# A nanobody against the molybdopterin synthase sulfur carrier subunit

The target is the molybdopterin synthase sulfur carrier subunit from Caulobacteraceae, possibly a single domain of it.

Target sequence: MVTQALVSTVAAMGTVQVRFFGKIADRFGRMATLEIPAAGCALSWLRMQLANQVEGGHEALSERGLRAAVDHTIVGDQAWVSPGQEVAFLSMFSGG

Starting nanobody, numbered sequentially like the target: EVQLVESGGGLVQAGGSLRLSCVASGITISTNMMAWYRQPPGNERDWVATIFGSTTRYADSVKGRFTVSRDNAKNTLYLQMNSLEPEDTATYYCWDYNTNIWGQGTLVTVSS

The predicted pose of the binder on its target:
């Protein structure tokens, strides 16, 4: 974005720390910090933002067996994420 | 160019209803996280509601009274406001998180 709205209209923002475990970390590293609205965001939106930031990110974050957690609880894509929470993406290779 | 244009504001009595619209051009709202914010006179811009896909979320102060929705064919975001209170008086803005673009706002005045 070259220009934001010039009349001092910046939504309140916070940050979320995202951690990556397993194969997904090869693409994203072990940790990322992302700006999100202070009001929070959908986990599915956060996933899309991360995918857009990295070459091959969409493929990596779409792999079967990838799981997500918010504050250590496994969640689905409809989960809501607030600033200060910890998000994790976990690559699962085989059942166990 | 991305543009968001809000409309539907006006003067309404407490207890009344009003529907705001935000028409988007230059983006496709069905794929974006969109939000409504409001700025009461002399105050900061406060979050009201967010929609992304099928997920919606509301500020506690409006939950149960306001509904955010969209019409993808018209590329338009809506805010249905019911049971309006004087404290809902504000300029209402729509915001596209993906482009960080705001509309110009539409004024809602709720009289007692």
């Amino acid at each position: 974005m070259v220009t934001q709205a010039l009349v001092s209209t910046v939504a309140a923002m916070g940050t979320v720390q995202v951690r990556f475990f397993g194969k997904i970390a090869d693409r994203f590293g072990r940790m990322a910090t992302l700006e999100i609205p202070a009001a929070g965001c959908a986990l599915s939106w956060l996933r899309m933002q991360l995918a857009n930031q990295v070459e091959g990110g969409h493929e990596a974050l779409s792999e079967r067996g990838l799981r997500a957690a918010v504050d250590h609880t496994i969640v689905g894509d409809q989960a809501w994420v607030s600033p200060g929470q910890e998000v994790a993406f976990l690559s699962m290779f085989s059942g166990g | 160019e991305v543009q968001l244009v809000e409309s539907g504001g006006g003067l309404v009595q407490a207890g009344g209803s009003l529907r705001l619209s935000c028409v988007a051009s230059g983006i496709t709202i069905s794929t974006n996280m969109m939000a409504w914010y409001r700025q009461p006179p002399g105050n900061e811009r406060d979050w009201v509601a967010t929609i992304f896909g099928s997920t919606t979320r509301y500020a506690d102060s409006v939950k149960g009274r306001f509904t955010v929705s969209r019409d993808n064919a018209k590329n338009t975001l809506y805010l249905q406001m019911n049971s309006l209170e004087p404290e809902d008086t504000a300029t209402y803005y729509c915001w596209d998180y993906n482009t960080n673009i705001w509309g110009q706002g539409t004024l809602v005045t709720v009289s007692s």

Every structure and binding outcome described here comes from computation, and none from measurement.

## 1. R57I

Arg57, in the binder's CDR2, lies against the target's Trp80, and R57I replaces it with a shorter, branched hydrocarbon. The variant is predicted to engage the target far less strongly than the starting design, which remains the current lead. No reliable binding pose emerges. Arginine's long, positively charged side chain may suit an indole ring in a way isoleucine cannot.

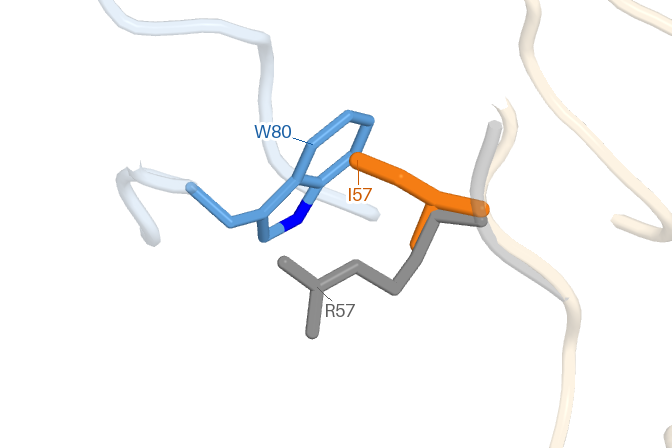
R57I laid onto the earlier design's pose beside target Trp80, with the old side chain gray, the new one orange and the target blue. Here and below, any dashes link polar atoms that lie close in one sampled model; a bond that most other predictions lack is treated as absent in the text.

## 2. F52Y

Phe52 in CDR2 touches the target's Ala42 and the helical residues Ser44, Trp45 and Met48. If F52Y adds a hydroxyl to its ring, the predicted verdict for binding is improvement, and this variant becomes the current lead.

Tyr52 keeps Ala42, Ser44 and Trp45 but leaves Met48. No new hydrogen bond appears, so the contacts do not explain the gain.

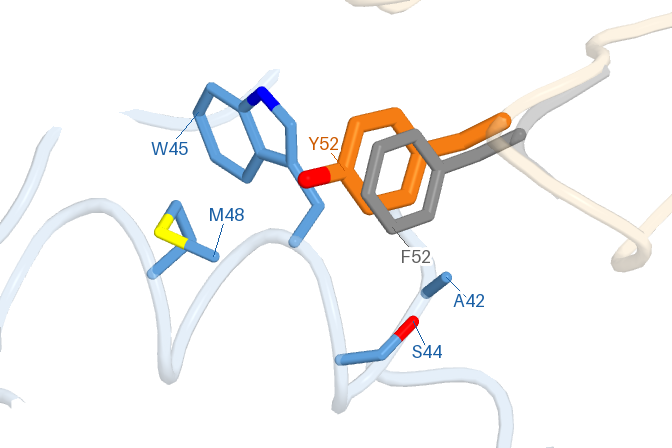
F52Y with target Ala42, Ser44, Trp45 and Met48.

## 3. T50V and Y52W

Two CDR2 edits come together. T50V removes the hydroxyl from a threonine resting on target Trp80, while Y52W enlarges the ring that meets target Ala42, Ser44 and Trp45. Under this variant, interaction is predicted to be strongly disfavoured, and both edits are dropped.

The binder finds no convincing placement. The larger ring may crowd the helix, or the hydroxyl may matter, but the pair cannot separate these possibilities.

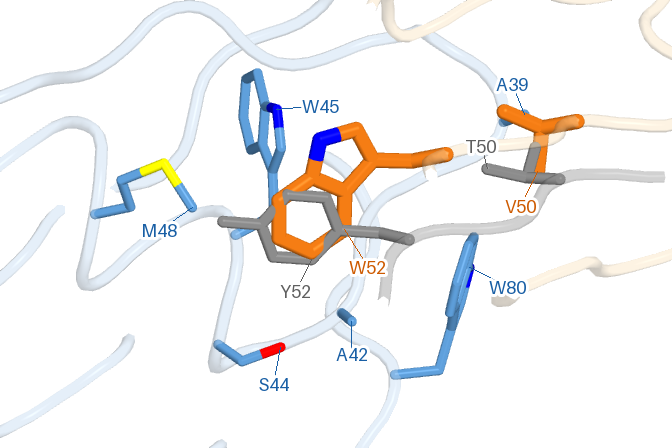
T50V and Y52W with target Ala39, Ala42, Ser44, Trp45, Met48 and Trp80.

## 4. T99S

T99S removes a methyl group from a CDR3 threonine that has no lasting contact with the target. The computed result is essentially unaltered binding, and the current lead keeps Thr99. Serine also stays clear of the target, which probably explains the indifference.

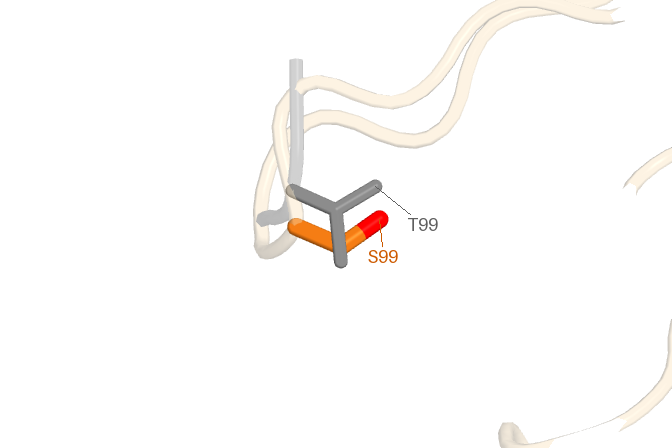
T99S, with no target residue near enough to be drawn.

## 5. M33Q

Met33 in CDR1 nestles against the target's Pro37, Cys41 and Trp45. The edit M33Q puts an amide on a side chain of similar length. Its predicted effect is a much looser hold on the target, so methionine stays.

Gln33 retains Cys41 and Trp45, loses Pro37 and hydrogen-bonds to the backbone of target Ala42. Elsewhere, binder Asn98 gains a hydrogen bond to target Trp45, and binder Trp102 reaches target Val10. These additions apparently cannot repay the cost of placing a polar group in a hydrophobic patch.

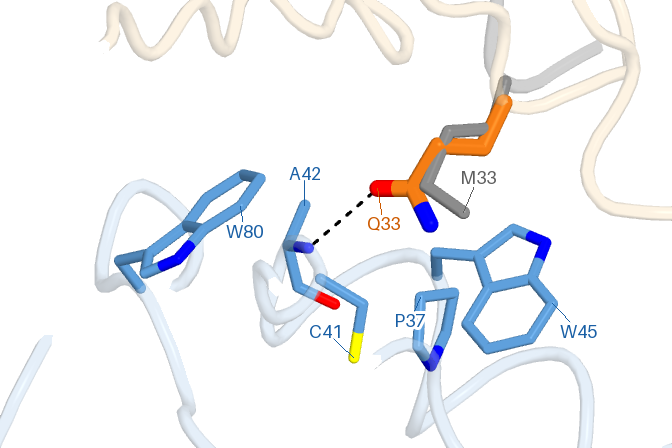
M33Q with target Pro37, Cys41, Ala42, Trp45 and Trp80.

## 6. Y52T

Y52T exchanges the binder's ring beside target Ala42, Ser44 and Trp45 for a small side chain that still carries a hydroxyl. The variant is modelled as engaging the target far less strongly than the current lead and is set aside. Thr52 touches only Trp45, suggesting that a hydroxyl cannot make up for the ring's reach and surface.

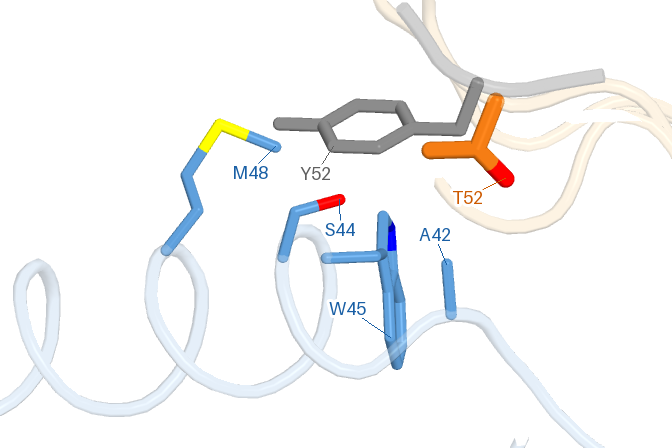
Y52T with target Ala42, Ser44, Trp45 and Met48.

## 7. S54D and Y97V

S54D places a negative charge in CDR2, where Ser54 has no steady target contact in the current lead. Y97V shrinks a CDR3 tyrosine that touches target Met13, Pro37 and Trp45 and hydrogen-bonds to the backbone of Glu35. With both introduced, the expected verdict for binding is improvement, and the pair is carried forward.

The pose shifts. Asp54 still has no steady partner, and Val97 keeps only Pro37 and Trp45. Binder Trp95 moves from target Ala11 to Ala12 and Met13, binder Trp102 also leaves Ala11, and binder Asn98 forms a hydrogen bond to target Trp45. A smaller residue at 97 may let CDR3 settle more comfortably, although neither edit can be credited alone.

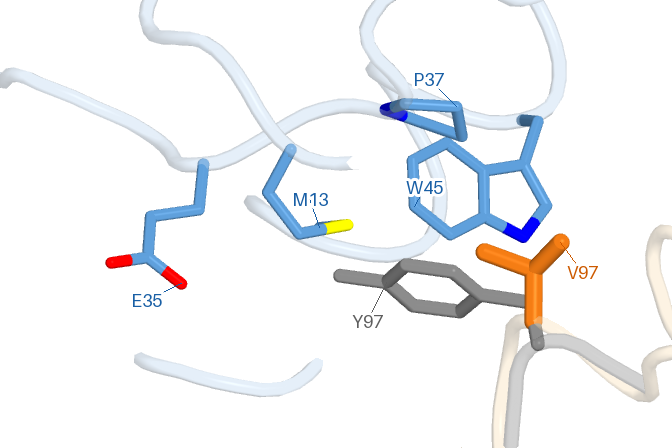
Y97V with target Met13, Glu35, Pro37 and Trp45.

## 8. N98Q

Asn98 in CDR3 hydrogen-bonds to target Trp45, and N98Q lengthens it by one methylene. Under this variant, interaction is predicted to be disfavoured, so Asn98 is retained.

Gln98 preserves the bond and also packs against Trp45, leaving the decline unexplained by contacts. The more flexible side chain may simply cost more to hold in place.

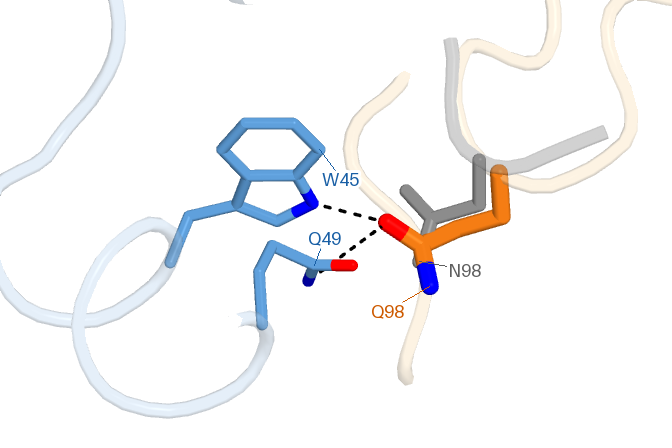
N98Q with target Trp45 and Gln49.

## 9. Y52N

In the current lead, binder Tyr52 rests on target Ser44 and Trp45. Y52N substitutes a short amide. Computation gives much weaker binding, and the lead is unchanged. No dependable pose is found, which, alongside the threonine result, suggests that small polar residues cover this helix poorly.

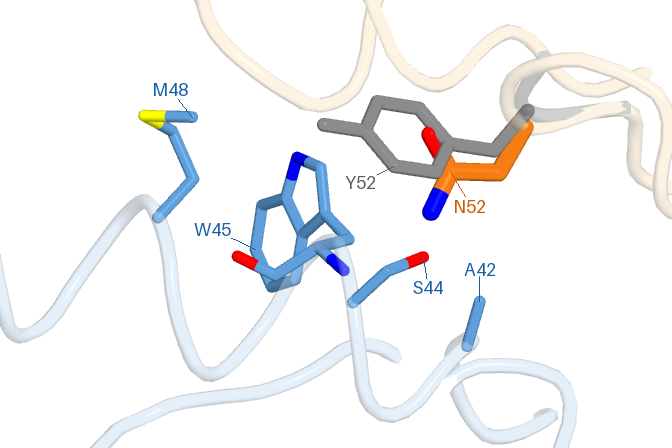
Y52N laid onto the earlier design's pose, with target Ala42, Ser44, Trp45 and Met48.

## 10. T50I and N98K

T50I puts a larger, nonpolar group where binder Thr50 meets target Trp80. N98K replaces the binder's hydrogen-bonding partner for target Trp45 with a long, charged side chain. The modelled effect on the binder's hold is a marked loosening, and neither edit is kept.

The complex has no well-defined arrangement. Crowding near Trp80 and loss of the short amide are both plausible causes.

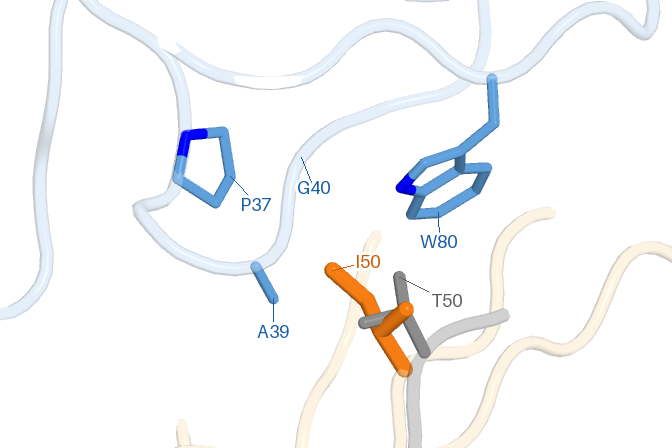
T50I with target Pro37, Ala39, Gly40 and Trp80.

## 11. M33W and R57F

Two binder positions become aromatic: M33W where methionine meets target Pro37, Cys41 and Trp45, and R57F where arginine meets target Trp80. The variant is predicted to engage the target far less strongly than the current lead, and it is discarded.

No trustworthy pose results. A rigid indole may not fit where methionine bends, and phenylalanine lacks arginine's charge; either or both could be responsible.

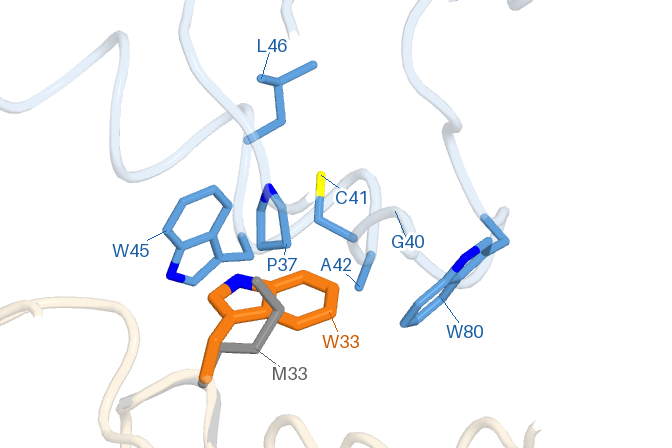
M33W laid onto the earlier design's pose, with target residues including Pro37, Cys41, Trp45 and Trp80.

## 12. T50P

Binder Thr50 sits against target Trp80. If T50P is introduced, the computed verdict for binding is impairment, and threonine stays.

Pro50 still touches Trp80, while binder Trp95 and Trp102 return to target Ala11 and Trp95 gives up Ala12 and Met13. Proline may distort the local backbone. It also lacks threonine's hydroxyl, as do the valine and isoleucine tried here with other edits.

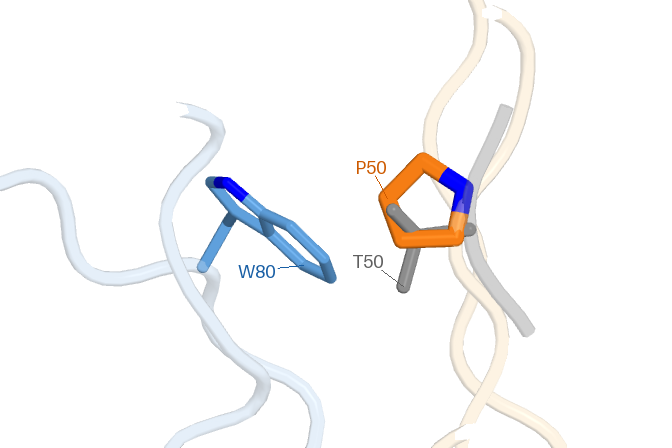
T50P with target Trp80.

## 13. T55V

Thr55 in CDR2 contacts target Ala42 and Trp80, and T55V swaps its hydroxyl for a methyl. Under this variant, interaction is predicted to be favoured, making it the current lead.

Val55 keeps both partners and adds packing against target Gln78. Further away, binder Tyr37, Trp95 and Trp102 gather on target Ala11, with Trp95 leaving Ala12 and Met13. Valine probably offers this largely nonpolar spot the same shape without a hydroxyl that must shed water.

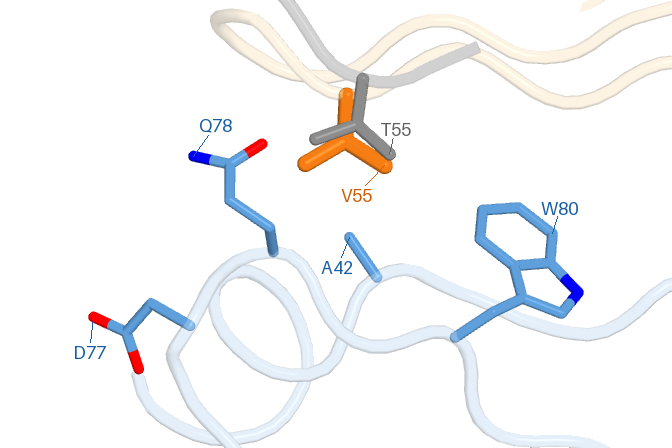
T55V with target Ala42, Asp77, Gln78 and Trp80.

## 14. R57I

Binder Arg57 now hydrogen-bonds to the backbone of target Gln78 as well as lying on Trp80. Computed for R57I in this setting is much weaker binding, so arginine remains. Once again the binder cannot be placed with confidence. Isoleucine's side chain cannot donate that bond and presumably covers the indole less well.

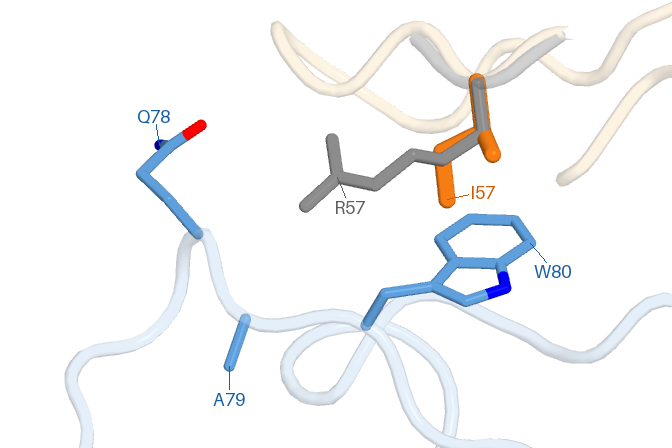
R57I laid onto the earlier design's pose, with target Gln78, Ala79 and Trp80.

## 15. V97P

The edit V97P constrains the CDR3 backbone where valine touches target Pro37 and Trp45. The predicted hold on the target is far looser, and Val97 is kept.

Pro97 reaches only Pro37. Binder Tyr52 loses target Ala42, binder Tyr37 and Trp95 lose Ala11, and Trp95 slides to Ala12 and Met13. Both tyrosine and valine at 97 reach Trp45, so losing that contact, perhaps through a reshaped loop, is a likely cause.

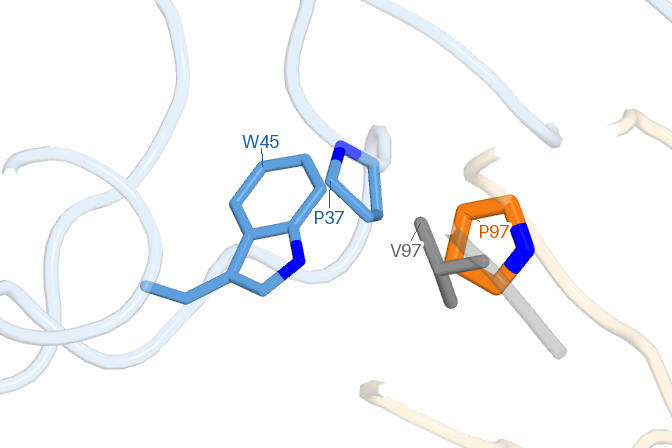
V97P with target Pro37 and Trp45.

## 16. Y52L and R57K

Y52L makes the binder residue facing target Ala42, Ser44 and Trp45 aliphatic. R57K keeps a positive charge where arginine meets target Trp80 and the Gln78 backbone. The variant is predicted to engage the target less strongly than the current lead and is not adopted.

Leu52 touches only Trp45, and Lys57 stays on Trp80 without the hydrogen bond. Each seems a partial substitute, though their shares of the loss are unknown.

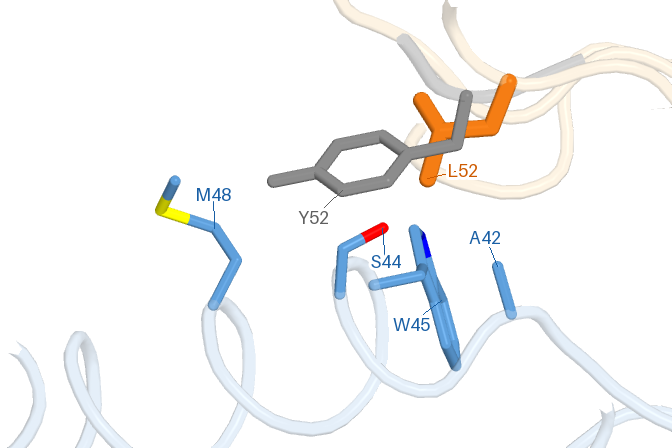
Y52L with target Ala42, Ser44, Trp45 and Met48.

## What the target wants from a binder

The best design is variant 13, carrying F52Y, S54D, T55V and Y97V. It is predicted to bind far better than the starting nanobody, with a confidently modelled interface.

Final sequence: EVQLVESGGGLVQAGGSLRLSCVASGITISTNMMAWYRQPPGNERDWVATIYGDVTRYADSVKGRFTVSRDNAKNTLYLQMNSLEPEDTATYYCWDVNTNIWGQGTLVTVSS

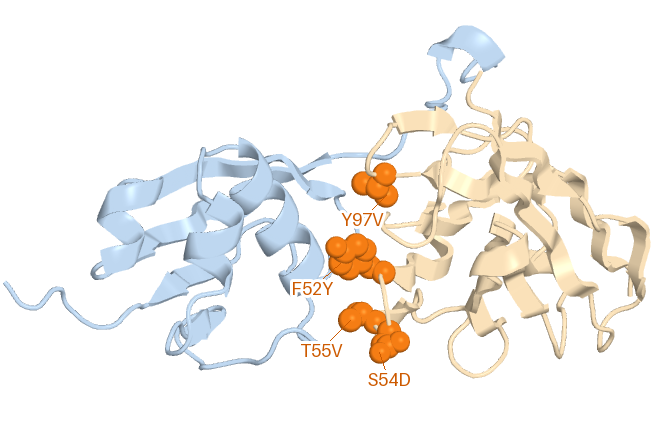
The final complex, with the target pale blue, the binder pale orange and side chains that differ from the start as orange spheres.

The predictions favour close packing around the target's two exposed tryptophans. Around target Trp45, the binder does best with flexible, nonpolar Met33, aromatic Tyr52 along the helix, compact Val97 and the short amide of Asn98. Met33 and Val97 also cover target Pro37, although valine's benefit is seen only together with S54D. Around target Trp80, the preferred binder residues are small Thr50, nonpolar Val55 and Arg57, which combines packing with a hydrogen bond to the Gln78 backbone.

Untested binder residues complete the interface: Tyr37, Trp95 and Trp102 meet target Ala11, Trp47 meets target Ala39, and Arg45 packs against target Thr9 and bonds to its backbone. Binder position 99, away from the target, accepts serine as readily as threonine.

The predictions argue against glutamine at binder positions 33 and 98, small polar residues at 52, isoleucine at 57, and proline at 50 or 97. Tryptophan at 33 or 52 and branched hydrocarbons at 50 are suspect, but appear only in paired edits. Extra contacts alone are a poor guide, since both glutamine variants add some and are still predicted to bind more weakly.